# Shaping a nanobody against an antibiotic biosynthesis monooxygenase

The surface our nanobody covered ran from a helical patch, across a loop and onto a strand, mixing hydrophobic side chains with arginines. It belonged to an antibiotic biosynthesis monooxygenase from Planctomycetaceae.

The target sequence: MIYVNVLLTVREAADVPEIRQLLQKQGELSRAEPGCLRFEVYQSKNDSKVFILNEHWESQTALDAHRLAEAYTTIYVPRVLPRVDRVPHPSGLVQ

The starting nanobody: QVQLQESGGGSVQPGGSLTLSCAASGYTFSDYIMGWFRQAPGKENEGVAAISSGDVRTTYADSVKGRFTISRDNAKDTVYLRMNSLKPEDTAIYYCASWPSWDSKENSDYYWGQGTQVTVSS

Co-folded model of the target and the binder:
Amino acid sequence: MIYVNVLLTVREAADVPEIRQLLQKQGELSRAEPGCLRFEVYQSKNDSKVFILNEHWESQTALDAHRLAEAYTTIYVPRVLPRVDRVPHPSGLVQ
Amino acid sequence: QVQLQESGGGSVQPGGSLTLSCAASGYTFSDYIMGWFRQAPGKENEGVAAISSGDVRTTYADSVKGRFTISRDNAKDTVYLRMNSLKPEDTAIYYCASWPSWDSKENSDYYWGQGTQVTVSS
Repeated sequence: MIYVNVLLTVREAADVPEIRQLLQKQGELSRAEPGCLRFEVYQSKNDSKVFILNEHWESQTALDAHRLAEAYTTIYVPRVLPRVDRVPHPSGLVQ
Repeated sequence: QVQLQESGGGSVQPGGSLTLSCAASGYTFSDYIMGWFRQAPGKENEGVAAISSGDVRTTYADSVKGRFTISRDNAKDTVYLRMNSLKPEDTAIYYCASWPSWDSKENSDYYWGQGTQVTVSS
């Protein structure tokens, strides 16, 4: 089980509506990928520029495939990442 | 400093071939996924092909499957795109990009090259 929490901060407020739509589509595509156990996108209510990605992957193989898949290569890399500051937090589950 | 430098672009007739190269420096190339992207005038940046760091897994856009081949040489820190059976709709600026297979404090950044022009016309 691989857990990743990603903090994205949109650099320009004017980009927020488009980034929200792109992340919504990225979430839809990612949840359909083999080995994706959870992919949720949250927008902060305190700062609309801030998004959190909560990701659960079955294995490293599934995460490797995700980083080559449609959501990543057609949305995230070319259209989202150039306009955000990204801070990933690979995580362990605390129970 | 990280650099990605594309080369090998140019003009060819329809049906022709080109091989693009992207030389990387300033980071641990073998830990990163490499991809090729393209942007035609008036269009969004489009993923063309990507190759994994460790498993030699590849992915291709439907529009280029069977015609394009991505490969990498980790000893030379270089990724290639062999383009066969080129069509006018393949005309674009081609960019290489690099992103990590997993995230760490040292391996979380994304890198882009400056681009190389490919023109397919009679």

Every structure and every verdict on binding here came from computation, with nothing measured. Numbering ran sequentially along each chain, following no antibody scheme.

At the start, the binder's framework residues F37, E44, N45 and W112 covered the target loop from V77 to R79. In CDR3, W99 rested against target Y72, T73 and V77, while D103 paired with target R67 and R86. Each round began from the best design so far, the parent sequence.

## Round 1

Two CDR2 substitutions, S to Y at position 52 and G to D at position 54, made the nanobody bind better in prediction. The serine had only grazed target L68, whereas tyrosine lay against L68 and D64 and hydrogen-bonded to D64. Position 54 made no steady contact either way, so the tyrosine's reach was the likelier cause, though it was not tested alone. Both were carried forward.

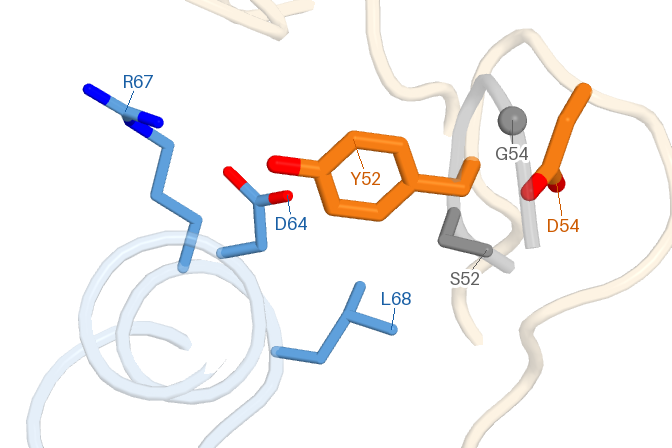
S to Y at position 52 and G to D at position 54, with old side chains gray, new ones orange, and target D64, R67 and L68 blue. Throughout, dashed lines are the polar contacts of just the one model drawn; some don't hold up in repeat predictions, and the text doesn't count them.

## Round 2

With A to V at position 97, W to H at position 99 and Y to I at position 110, predicted binding went sharply downward. The variant could not be placed reliably. In the parent sequence, W99 had lain against target Y72, T73 and V77, and Y110 against target L81 and P82, so shrinking both plausibly removed hydrophobic support.

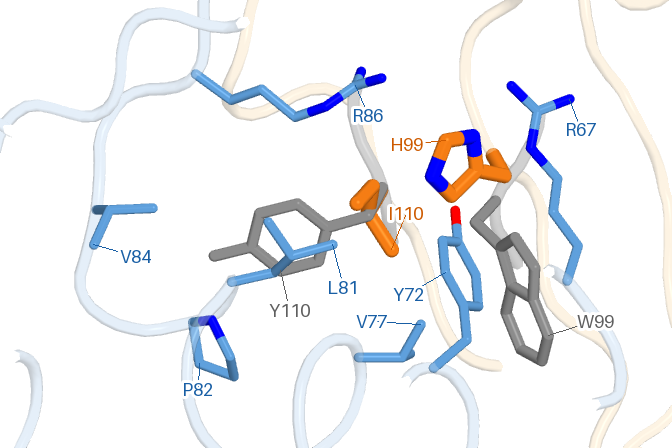
W to H at position 99 and Y to I at position 110, near target Y72, V77, L81 and P82.

## Round 3

Changing S to T at position 101, W to R at position 102 and S to W at position 108 left a stronger predicted binder. Where W102 had brushed target R67, arginine met target Q60 and formed a salt bridge with D64, replacing one from binder R57. W108 kept the serine's backbone hydrogen bond to target R86 and contact with P88, and also reached V87. The backbone bond to target R67 passed from position 101 to P100. All three substitutions joined the parent sequence.

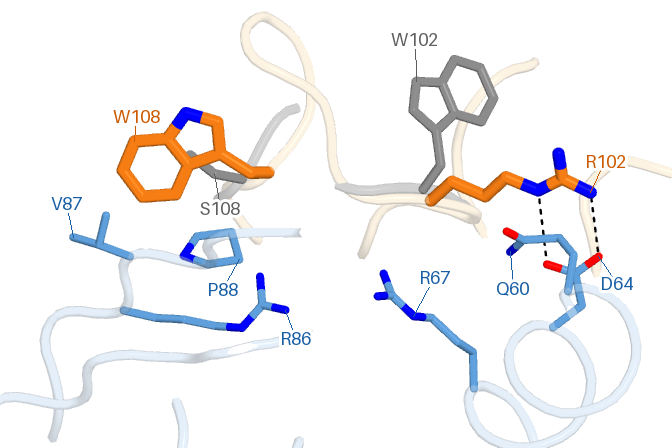
S to W at position 108 and W to R at position 102, with target Q60, D64, R86, V87 and P88.

## Round 4

When the binder took on T to S at position 101 and R to W at position 102, the result was a predicted loss of binding. Position 102 gave up target Q60 and D64, although binder R57 recovered its bridge to D64. Because W108 stayed, this reversal showed that the pair mattered, probably through the arginine.

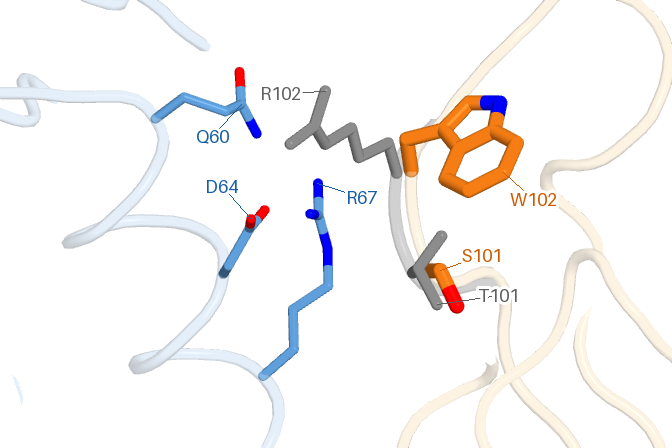
R to W at position 102 and T to S at position 101, beside target Q60, D64 and R67.

## Round 5

Y to L at position 52 and D to S at position 103 made the modelled binding far worse. Leucine kept target L68 but lost D64. Serine still touched target P88 but, lacking a charge, lost the salt bridges to R67 and R86. Binder R102 lost its bridge too, suggesting that a wider polar network had loosened.

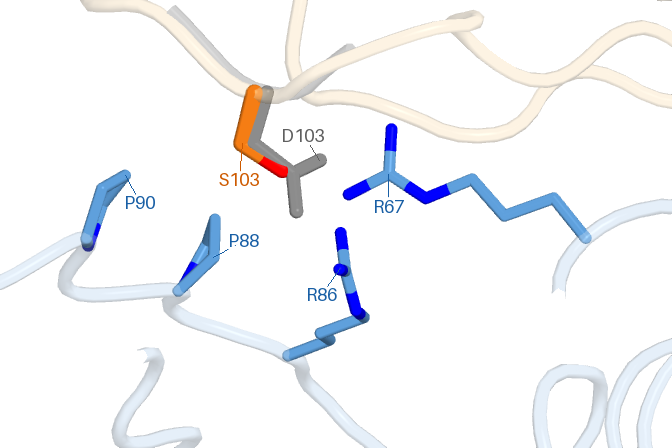
D to S at position 103, with target R67, R86, P88 and P90.

## Round 6

For P to M at position 100 and T to Y at position 101, the direction of predicted binding was steeply downward. The backbone of P100 had bonded to target R67, while T101 had made only glancing contact. No trustworthy pose emerged, so a disturbed CDR3 shape was only a guess.

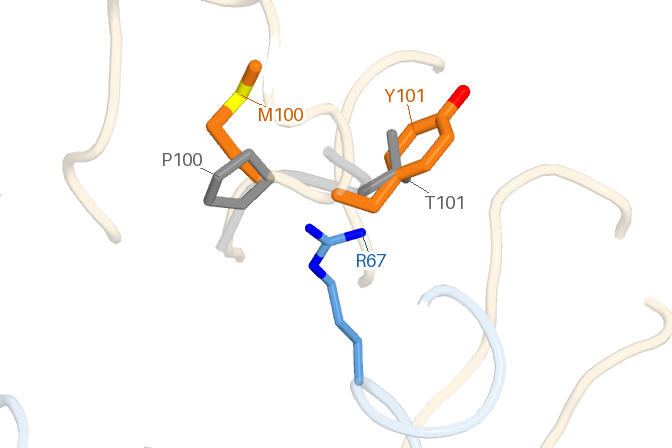
T to Y at position 101 and P to M at position 100, near target R67.

## Round 7

Substituting R to T at position 102 and Y to R at position 110 left a weaker predicted binder. Threonine lost the contacts with target Q60 and D64. R110 preserved the tyrosine's contacts with target L81 and P82 but brought a positive charge near target R11. Lost attraction and new repulsion could both have contributed.

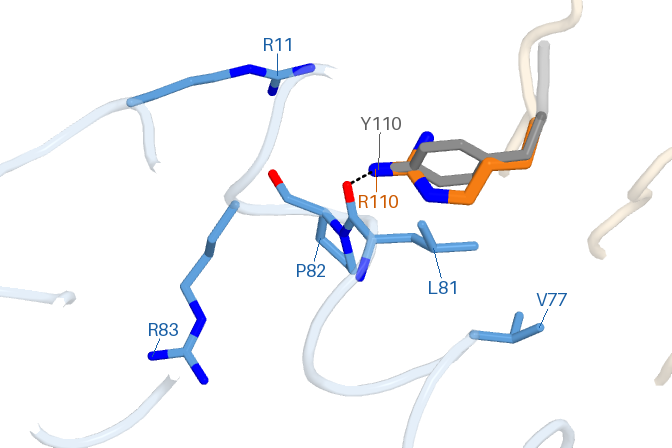
Y to R at position 110, among target R11, L81 and P82.

## Round 8

Once the binder took on W to L at position 99, D to N at position 103 and Y to E at position 110, a large loss of binding was predicted. No dependable complex was found. The old side chains had held target Y72, R86 and L81 respectively, so losing two aromatics and a charge probably weakened several patches together.

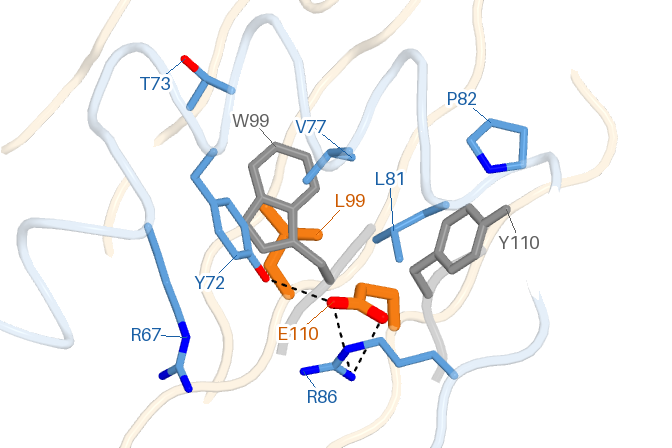
Y to E at position 110 and W to L at position 99, with target R67, Y72, V77 and L81.

## Round 9

A to R at position 50 and W to S at position 99 made the nanobody bind far worse in prediction. Its placement was uncertain. Serine could hardly have matched the tryptophan's coverage of target R67, Y72 and V77, and arginine may have crowded target L68 and T73, which alanine had just grazed.

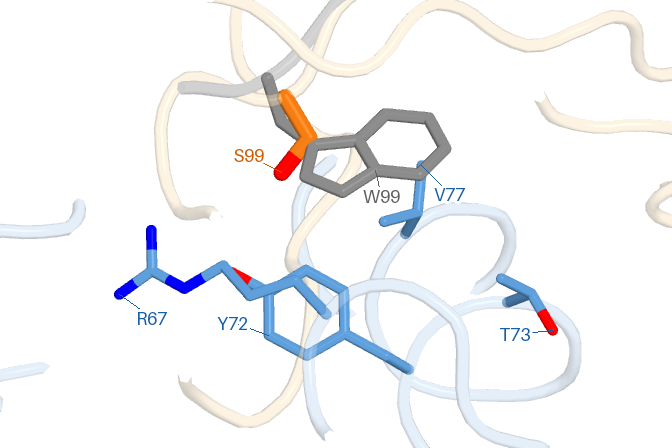
W to S at position 99, laid onto the earlier design's pose beside target R67, Y72, T73 and V77.

## Round 10

P to E at position 100 and R to K at position 102 sent predicted binding sharply downward. Glutamate lost the proline's backbone bond to target R67, although binder T101 gained one. Lysine kept the positive charge yet engaged neither target Q60 nor D64. Either arginine's shape or proline's stiffness might have secured that pairing.

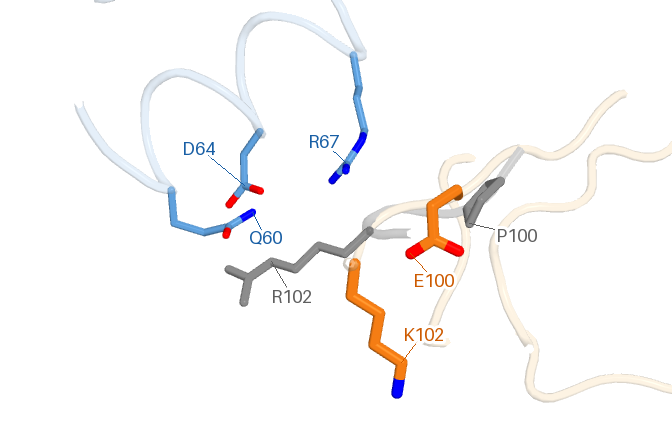
R to K at position 102 and P to E at position 100, near target Q60, D64 and R67.

## Round 11

Changing I to T at position 51, Y to R at position 52 and Y to W at position 110 left a binder expected to be weaker. Position 51 stayed peripheral. R52 kept target L68 but lost D64, and W110 covered target L81 and P82 without the tyrosine's hydrogen bond to the L81 backbone. Binder W112 also slipped off target V77 and P78, leaving several possible causes.

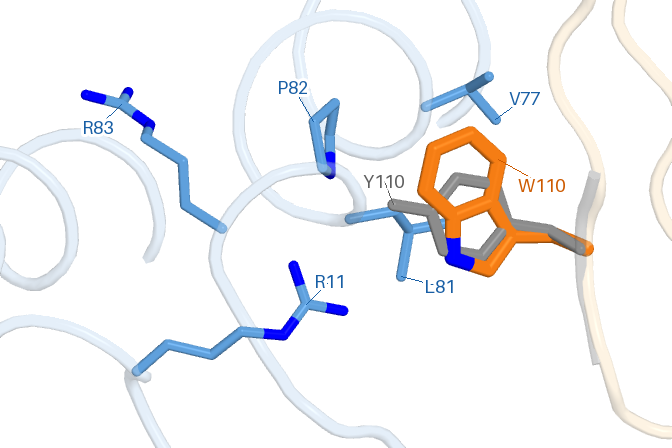
Y to W at position 110, with target V77, L81 and P82.

## Round 12

When the binder acquired R to Y at position 57 and D to E at position 103, the computed result was a large loss of binding. Position 57 remained marginal, and glutamate kept both salt bridges, to target R67 and R86. The backbone bond to R67 moved from binder P100 to T101, but the contacts did not explain so large a drop.

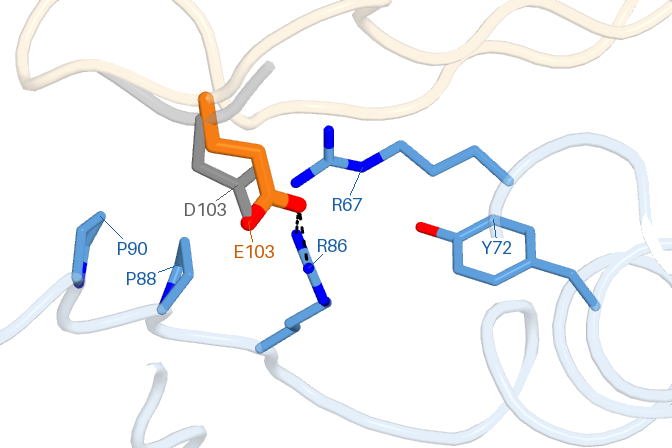
D to E at position 103, beside target R67, R86 and P88.

## Round 13

R to Q at position 57, D to N at position 103 and Y to G at position 110 made predicted binding far worse. There was no reliable pose to inspect. Presumably neutral asparagine could not replace the salt bridges to target R67 and R86, and glycine offered no side chain to target L81 and P82.

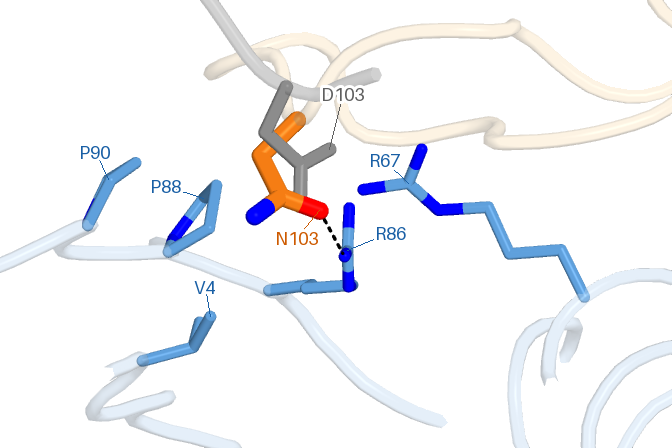
D to N at position 103, near target R67, R86 and P88.

## Round 14

With R to E at position 57, T to Y at position 101 and Y to L at position 110, modelled binding moved downward. The first two positions still scarcely met the target. Leucine touched target V77 and L81 but lost P82 and the bond to the L81 backbone, and binder Y52 lost its bond to target D64. Those missing hydrogen bonds may have been the cost.

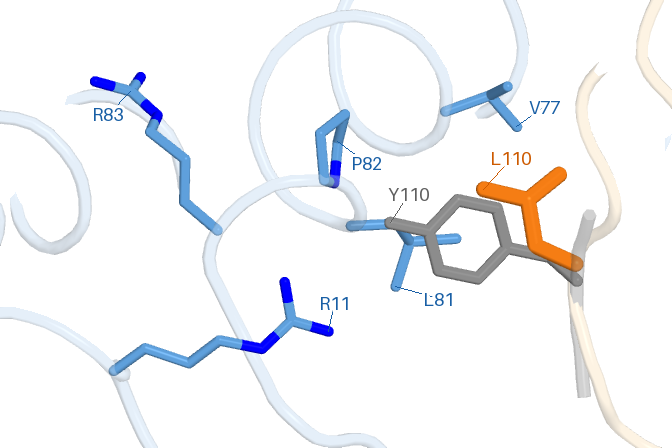
Y to L at position 110, among target V77, L81 and P82.

## Round 15

Substituting I to V at position 33 and P to L at position 100 left a weaker binder in prediction. In CDR1, the shorter valine only brushed target R67, where isoleucine had packed. Leucine retained the backbone bond to R67, so looser packing or a more flexible CDR3 seemed plausible.

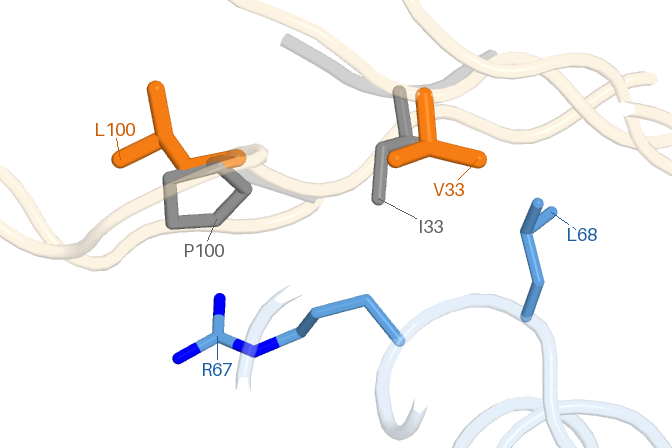
I to V at position 33 and P to L at position 100, with target R67 and L68.

## Round 16

Given Y to M at position 52 and D to T at position 103, the binder showed a large predicted loss of binding. Methionine lay against target D64 and L68 without the tyrosine's hydrogen bond. Threonine touched target P88 and P90 and hydrogen-bonded to R67, apparently a poor exchange for the aspartate's salt bridges.

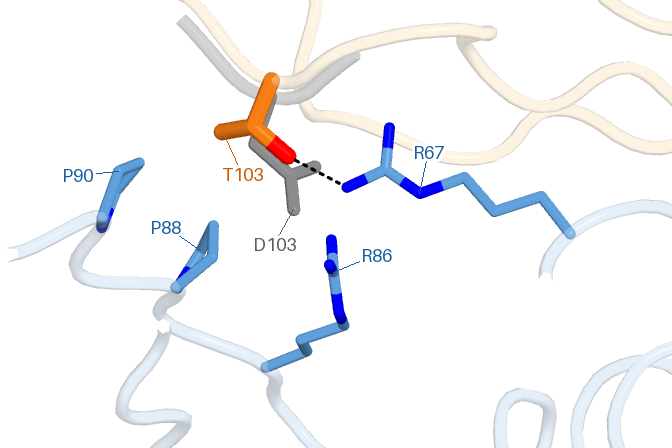
D to T at position 103, beside target R67, R86, P88 and P90.

## Round 17

Y to L at position 52 and R to H at position 102 made the computed binding worse. Leucine retained target L68, and histidine gained a hydrogen bond to target Q60. Both positions let go of target D64, however, which probably outweighed that gain.

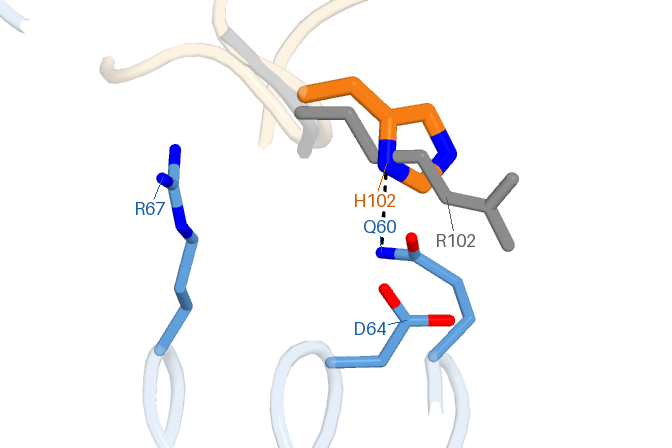
R to H at position 102, near target Q60, D64 and R67.

## What this target wanted

The best design came from round 3. It carried Y52, D54, T101, R102 and W108, had a confidently modelled interface, and was predicted to bind better than the start.

Its sequence: QVQLQESGGGSVQPGGSLTLSCAASGYTFSDYIMGWFRQAPGKENEGVAAIYSDDVRTTYADSVKGRFTISRDNAKDTVYLRMNSLKPEDTAIYYCASWPTRDSKENWDYYWGQGTQVTVSS

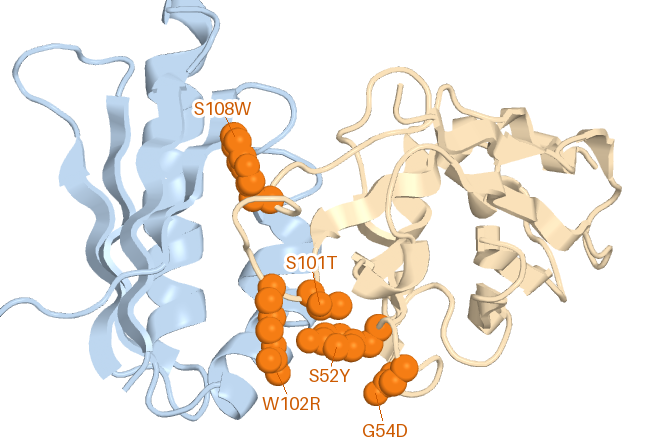
The final complex, with the target pale blue, the binder pale orange and side chains that differed from the start as orange spheres.

Because substitutions came in groups, the lessons for single positions remained inferences. On the polar side, the predictions favored aspartate at binder position 103, between target R67 and R86. They also favored engaging target D64 from two directions, with a hydrogen-bonding tyrosine at 52 and an arginine at 102.

For packing, they favored aromatics: binder W99 against target R67, Y72 and V77, Y110 on target L81 and P82, and W108 over target V87 and P88. Binder I33 and P100 supported target R67, while the unchanged framework residues F37 and W112 covered target V77 and P78.

The predictions argued most strongly against designs that shrank binder W99 or replaced D103, even with glutamate. Every variant that replaced binder Y52, P100, R102 or Y110 also fell behind, including one that put a positive charge beside target R11. Keeping a charge or an aromatic ring was no guarantee, and the favored side chains appeared to combine suitable chemistry with the reach and shape to deliver it.